Tuning a nanobody against an FCP1 homology domain-containing protein

The target is an FCP1 homology domain-containing protein from Bacteroidota.

Target sequence: MLIFLDIDGVLVPAKSWQRPEILKDGFPAFSPGAVKALNQILKGDVRVVLTTSHKAHHSIVEWKNIFKERGLDITSLLTLPDNIANLNRKDEIVNWKKTNDVSEKILIIDDDKSLHELPAFLKDKWLETSSHIGLTNSHLHKMESILELQSDLTQ

Starting nanobody, numbered sequentially rather than by an antibody scheme: QVQLVESGGGLVQAGGSLRLSCAASGSSFSTAAMGWYRQAPGKQRELVATIDSKLNTLYADSVKGRFTISRDNAKNTVYLQMNSLKPEDTAVYYCRHSDWDGGRFNMYWGQGTQVTVSS

Backbone model:
């Protein structure tokens, strides 16, 4: 399984009235509900591609440690390329998909509204989160449904 | 926008000491989490020490007991006292600032200061 994973508006909700604590490593705490939901689907062979606007601030090893300190043990972690051209999120994902082999099931977890313009074969794999709420355990059924529907297509 | 200026790097013999400073400008310093990272040639950047706004600290195992991070909120400055230096401590040392600005989490990096420990 390959997951395109955002952080802001997914793991770190945009709450102007209640900000997540900045932990000792200098990055915000993740939502407990998001961690619980992700841990249900991060079983087996999972590749994670970080889409976050923060992606250039840390190495892959640093990102793995940030996730591990928040209860997410990610063994295969990649990032999208630095967004020097200032592409929208849809174009960043589409361009990455054009240049990278993906044989596994795809899940896109992101709040970015440009993803409404994804090609149909990717749009059906998108779990849209609310920026203010982020990923919750109530999304688990939807994530499982998105992945299950791909079993009939991928053989 | 935050700007960070590191200073205090240089050449020192093994067993010696250096004190690094990082002056921050352009944002409130007192609420920020501050840190020191380092990158040796051919290696990935690694965390050295961090200090949050409540003065809680975190150290890499390789520097624990030898390095001390501290902050002076009146001077908008974070420090790294490095004692009992070893050749393995040779690296470019980077200051990092992270905080909320409005509803957004931002991270800023300094340009680095070279530390060279001769045997």
């Amino acid at each position: 399984m390959l997951i395109f994973l955002d952080i802001d508006g997914v793991l770190v909700p945009a709450k102007s009235w209640q900000r997540p604590e900045i932990l000792k490593d200098g990055f915000p705490a993740f939502s407990p509900g998001a961690v619980k939901a992700l841990n249900q689907i991060l079983k087996g062979d999972v590749r994670v591609v970080l889409t976050t606007s923060h992606k250039a601030h840390h190495s892959i090893v640093e990102w793995k440690n940030i996730f591990k300190e928040r209860g997410l043990d990610i063994t295969s972690l990649l990032t999208l390329p630095d967004n020097i051209a200032n592409l929208n999120r849809k174009d960043e994902i589409v361009n990455w998909k054009k240049t990278n082999d993906v044989s596994e099931k795809i899940l896109i977890i992101d709040d970015d509204k440009s993803l409404h313009e994804l090609p149909a074969f990717l749009k059906d794999k998108w779990l849209e989160t609310s920026s203010h709420i982020g990923l919750t355990n109530s999304h688990l059924h939807k994530m499982e449904s998105i992945l299950e529907l791909q079993s009939d297509l991928t053989q | 926008q935050v700007q960070l200026v590191e200073s205090g790097g240089g050449l020192v013999q093994a067993g010696g000491s250096l004190r690094l400073s990082c002056a921050a400008s352009g944002s409130s310093f007192s609420t920020a989490a501050m840190g020191w990272y380092r990158q040796a040639p051919g290696k990935q950047r690694e965390l050295v020490a961090t200090i949050d706004s409540k003065l809680n600290t975190l150290y890499a195992d390789s520097v624990k007991g030898r390095f001390t991070i501290s902050r002076d909120n009146a001077k908008n400055t974070v420090y790294l006292q490095m004692n009992s230096l070893k050749p393995e401590d040779t690296a470019v040392y980077y200051c990092r600032h992270s905080d909320w600005d409005g509803g957004r989490f931002n991270m800023y990096w300094g340009q680095g200061t070279q530390v060279t420990v001769s045997s």

All structures and outcomes here are computed predictions, and none has been tested in the lab.

The first variant combined L58E in CDR2 with D99F in CDR3. The binder's L58 had packed against the target's K24, while D99 only grazed I22. The pair was expected to weaken binding sharply, and the starting sequence remained the working design. No reliable pose emerged. Glutamate may look like a natural partner for lysine, but leucine can lie along its hydrocarbon stem, and losing that fit could have been costly. The bulky new phenylalanine was just as plausible a cause.

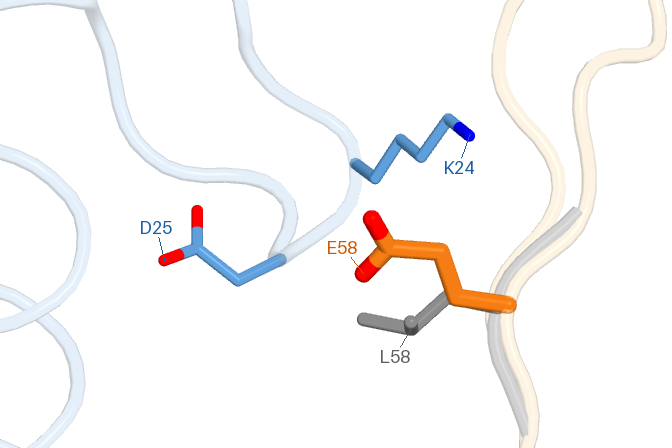
L58E near target K24 and D25, laid onto the earlier pose, with the old side chain gray, the new one orange and target residues blue. Here and below, any dashes link polar atoms that lie close in one sampled model; the text follows the consensus of the predictions, so the two can differ.

Next came D101G and M107E, both in CDR3. D101 had no steady contact, whereas M107 rested against the target's F27, H54, H57 and H58. The modeled complex suggested tighter binding, and this became the working design. In a shifted pose, E107 still packed against the histidines but also hydrogen bonded to H54 and H58 and, through its backbone, to H57. A carboxylate suits histidines that can donate hydrogen bonds, which may explain the gain. G101 made no steady contact, but could have helped by changing the loop's flexibility.

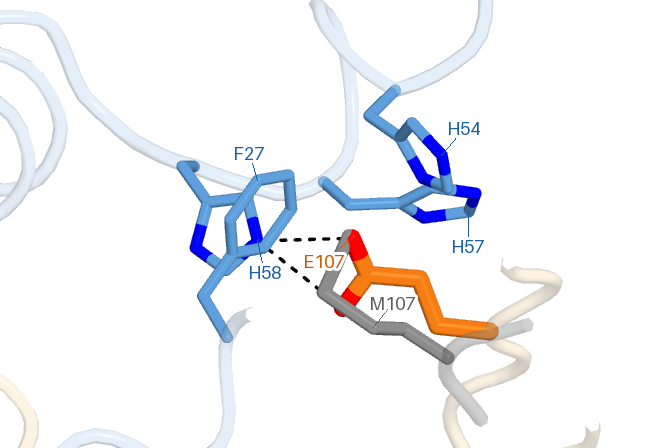
M107E with target F27, H54, H57 and H58.

T31Q in CDR1 was then paired with W100E in CDR3. T31 only brushed the target's R19, but W100 packed against V12, K15, R19 and P20 and hydrogen bonded to the K15 backbone. The change was predicted to be highly detrimental and was dropped. With no dependable pose to inspect, the likelier cause was the loss of tryptophan, whose broad ring covers a surface that glutamate cannot, even with positive charges nearby.

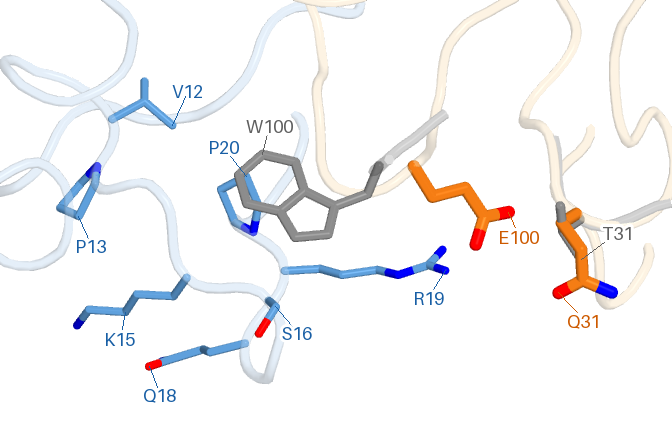
W100E and T31Q, laid onto the earlier pose, with target V12, P13, K15, S16, Q18, R19 and P20.

G103D changed a CDR3 glycine that lightly touched the target's P13 through S16. Its computed effect on binding was about neutral, so glycine stayed. The aspartate merely grazed A14. As the pose shifted, W100 lost its bond to the target's K15 and gained packing on I22, among other exchanges that may have canceled out.

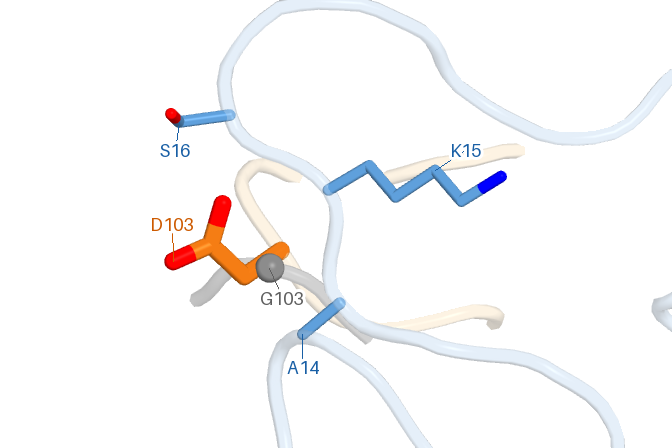
G103D with target A14, K15 and S16.

The next variant carried T31Y and E107G, replacing the threonine near the target's R19 and the glutamate bonded to its histidines. Predicted engagement fell far below that of the working design, which was retained. The complex could not be modeled with confidence. Glycine has no side chain to offer the histidines, a likely reason for the drop, although the tyrosine may have contributed.

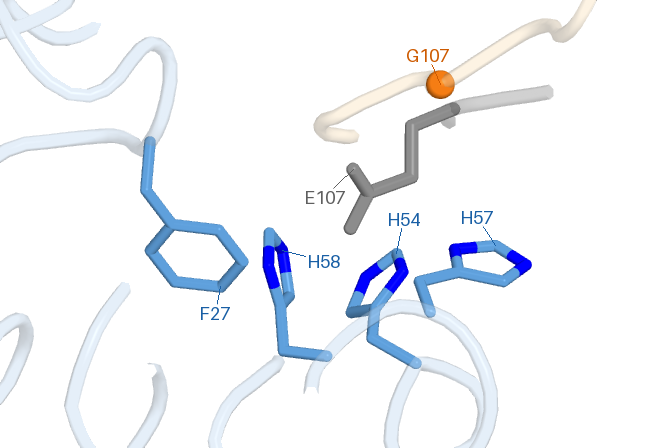
E107G with target F27, H54, H57 and H58.

R96W and E107R followed. In CDR3, R96 had packed on the target's G26 and hydrogen bonded to its backbone, while E107 held the histidine cluster. The modeled association deteriorated badly, and neither substitution was kept. No trustworthy pose was found. Arginine cannot accept hydrogen bonds as glutamate does, and tryptophan may have been too bulky at 96, but the two effects could not be separated.

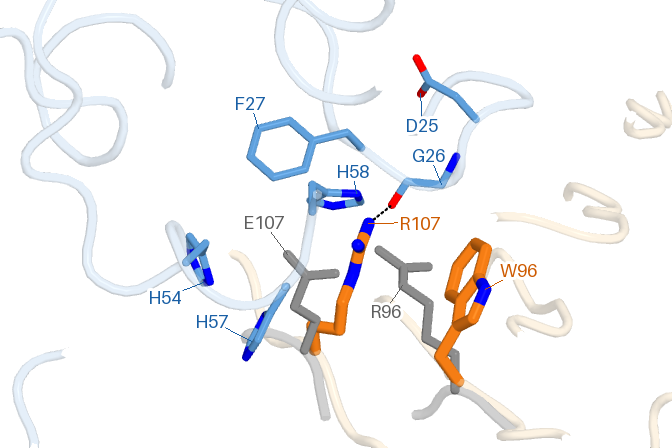
E107R and R96W with target D25, G26, F27, H54, H57 and H58.

R96Y, made alone, replaced the same arginine beside the target's G26. It was expected to improve binding greatly, and joined the working design. Tyrosine kept the hydrogen bond to the G26 backbone while the pose shifted and the framework changed partners. The binder's Y37 now bonded to the target's H58, Q44 packed on S59, and the L47 backbone bonded to E62. In exchange, Y37 let go of target D25, Q44 of V61, and R45 of H57. A stiffer, uncharged hydrogen bond donor may have seated the whole nanobody better.

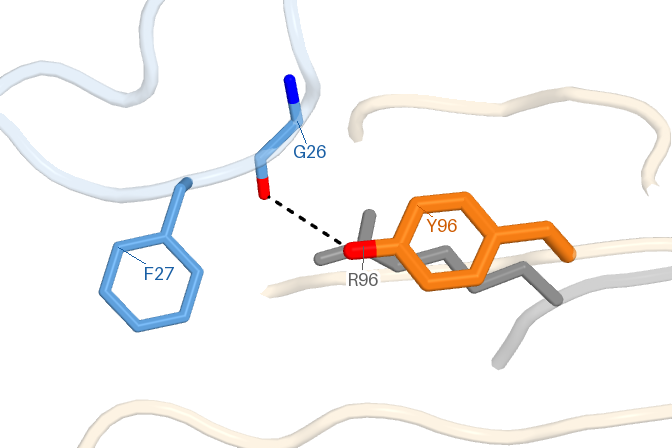
R96Y with target G26 and F27.

T31S and Y96R then altered the threonine grazing the target's R19 and the tyrosine bonded to G26. The model pointed to much looser binding, so the working design stood. S31 still brushed R19 and R96 still bonded to G26, but the pose moved. The new framework contacts of Y37, Q44 and L47 vanished, and R45 returned to the target's H57 and formed a salt bridge with E62. This largely reversed the previous step, suggesting that the G26 bond alone did not explain tyrosine's advantage.

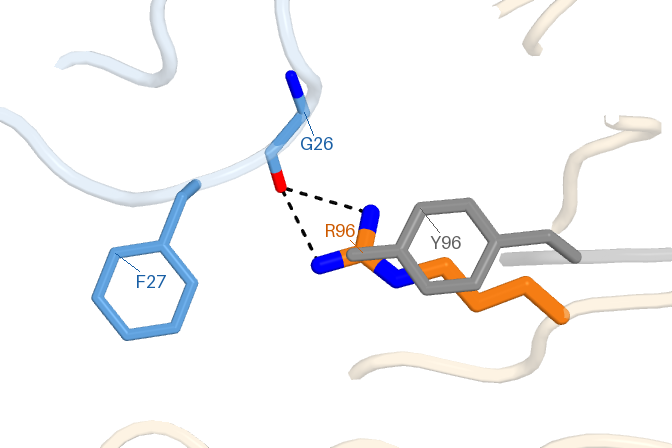
Y96R with target G26 and F27.

Another variant combined D52Q in CDR2 with F105T in CDR3. D52 had packed on the target's K24, and F105 against I22, G26, F27, P28 and H54. The pair was judged likely to harm binding severely and was set aside. Q52 gained hydrogen bonds to the target backbone at I22 and L23, but T105 packed only on P28, with a backbone bond to H54. The same framework contacts were lost, even with Y96 present. The added hydrogen bonds probably could not repay the loss of an aromatic ring from a largely nonpolar patch.

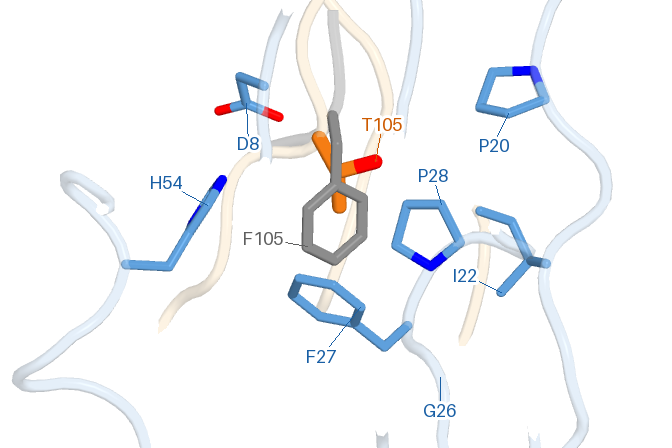
F105T with target D8, P20, I22, G26, F27, P28 and H54.

D52A was tried with Y96R, changing the residues against the target's K24 and G26. The predicted effect was unfavorable, though milder than with T31S and Y96R, and the variant was not adopted. A52 only skimmed L23 and K24. R96 bonded to G26 and packed on G26, F27 and H58, while the binder's Y37 moved from H58 to E62 and L47 lost its bond. The extra packing or the alanine may have softened the cost of losing tyrosine.

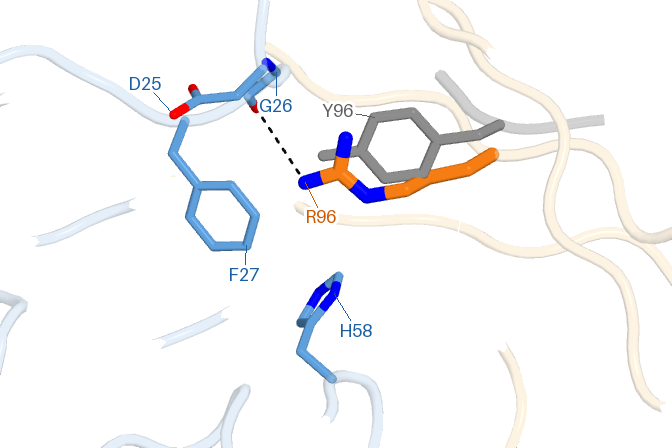
Y96R with target D25, G26, F27 and H58.

Then came T57S in CDR2, where threonine barely reached the target's K24, together with Y96E at the G26 contact. Computed engagement was greatly reduced, leaving the working design unchanged. Neither new residue made a steady contact, and the framework rearranged as the pose shifted. A charged glutamate cannot donate a hydrogen bond to a backbone carbonyl, which may be why it did not stand in for tyrosine.

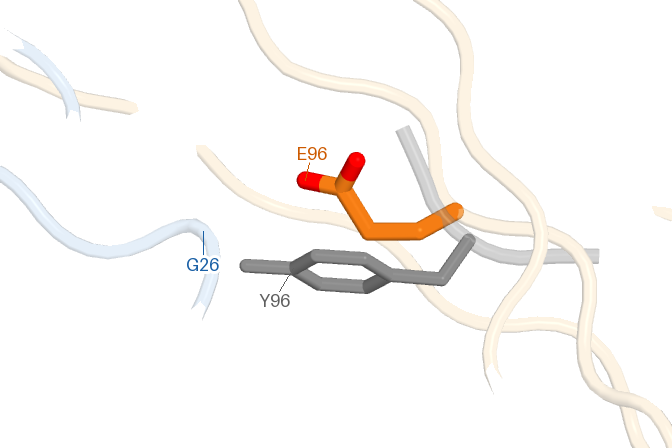
Y96E with target G26.

L58A and F105R replaced a leucine now resting on the target's D25 and the phenylalanine in the patch around F27 and P28. Binding seemed to deteriorate steeply in the prediction, and both were discarded. No convincing pose remained. Alanine shortened one packing side chain and arginine brought charge to a largely nonpolar surface, so either could have been responsible.

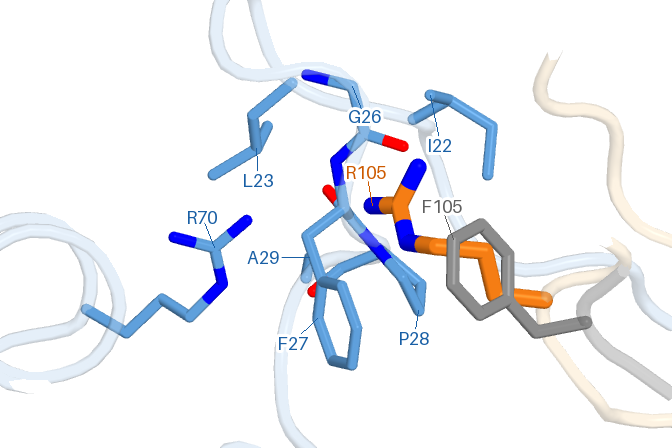
F105R, laid onto the earlier pose, with target I22, L23, G26, F27, P28, A29 and R70.

T31D and N56Q changed two residues at the rim, T31 grazing the target's R19 and N56, in CDR2, grazing K24. They were expected to leave binding about as it was, and were not carried forward. D31 packed against R19 and formed a salt bridge with it, while Q56 remained marginal. Exposed salt bridges often gain little because water competes for both charges, though Q56 could also have masked a benefit.

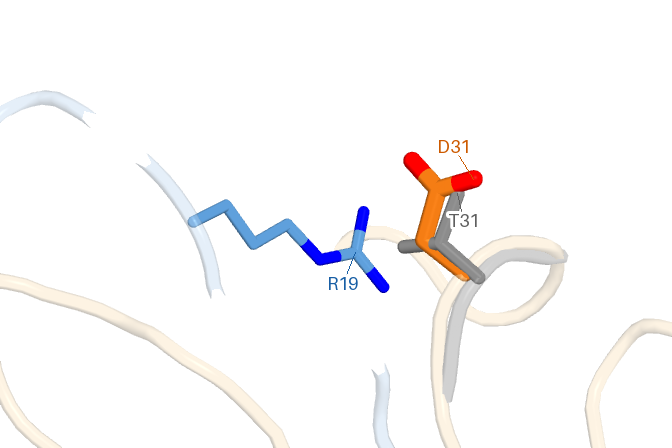
T31D with target R19.

T31D appeared again, this time with D52S, which replaced the aspartate packed on the target's K24. The modeled complex suggested stronger binding, and this became the working design. D31 again bridged to R19, S52 lightly touched I22, L23 and K24, and the binder's R45 regained its bond to the H57 backbone. Removing a negative charge near the target's acidic E21 and D25 may have helped, but neither substitution was tested alone.

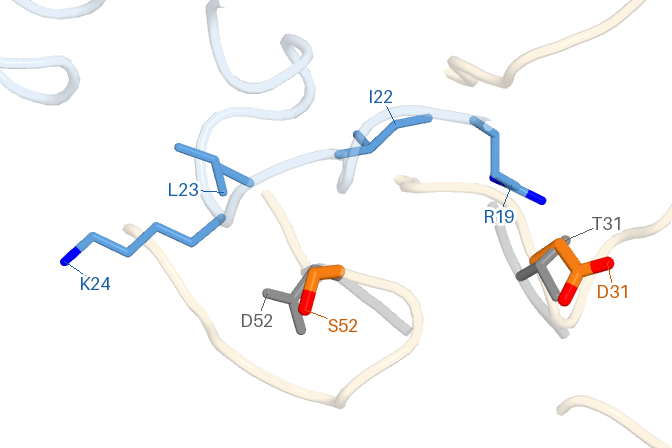
D52S and T31D with target R19, I22, L23 and K24.

L58T and Y96L replaced the leucine packed on the target's K24 and D25 and the tyrosine bonded to G26. The pair was predicted to be very detrimental and was not kept. Neither new side chain held a steady contact, and the D31 salt bridge disappeared along with the Y37 and L47 hydrogen bonds. Threonine was probably too short to pack as leucine had, and leucine at 96 had no hydroxyl to offer G26.

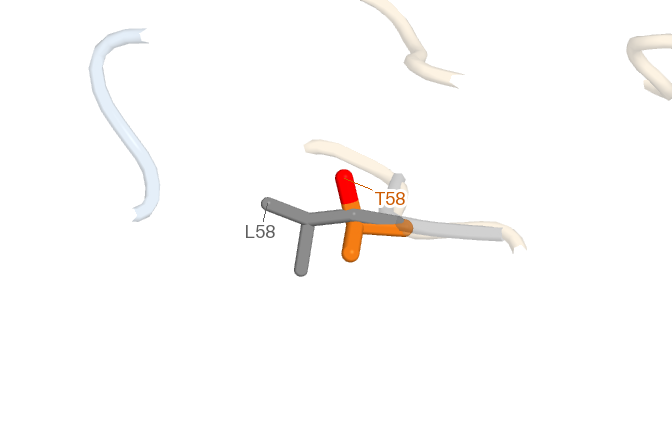
L58T, with the old binder laid onto the new pose and no target residue close enough to draw.

The best design carried T31D, D52S, R96Y, D101G and M107E. It was predicted to bind far better than the start, with a confidently modeled interface.

Final sequence: QVQLVESGGGLVQAGGSLRLSCAASGSSFSDAAMGWYRQAPGKQRELVATISSKLNTLYADSVKGRFTISRDNAKNTVYLQMNSLKPEDTAVYYCYHSDWGGGRFNEYWGQGTQVTVSS

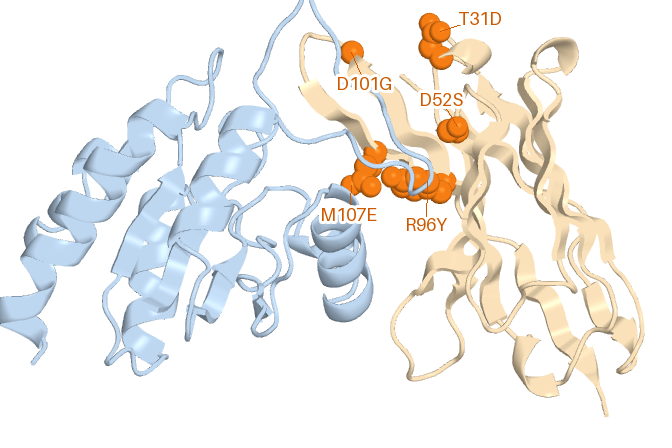
The final complex, with the target pale blue, the binder pale orange and side chains that differ from the start as orange spheres.

For this target, the predictions favor a binder that grips the loop from R19 to P28 and the neighboring histidines. The clearest preference is tyrosine at binder position 96, bonded to the G26 backbone, with framework residues Y37, Q44, R45 and L47 meeting the target's H57 to E62. The remaining evidence comes mostly from paired substitutions. It favors glutamate at 107 for target H54, H57 and H58, and large aromatics at 100 and 105, with tryptophan on V12, R19 and P20 and phenylalanine on G26, F27, P28 and H54. Leucine at 58 suits packing against target K24 and D25, and at the rim, aspartate at 31 facing R19 did well alongside a small, neutral serine at 52.

The predictions argue against shrinking or adding charge to the packing residues at 58, 100 and 105, putting glycine or arginine at 107, or trading tyrosine at 96 for arginine, glutamate or leucine. New polar contacts at the rim did not reliably improve modeled binding, so the central contacts are the ones to preserve first.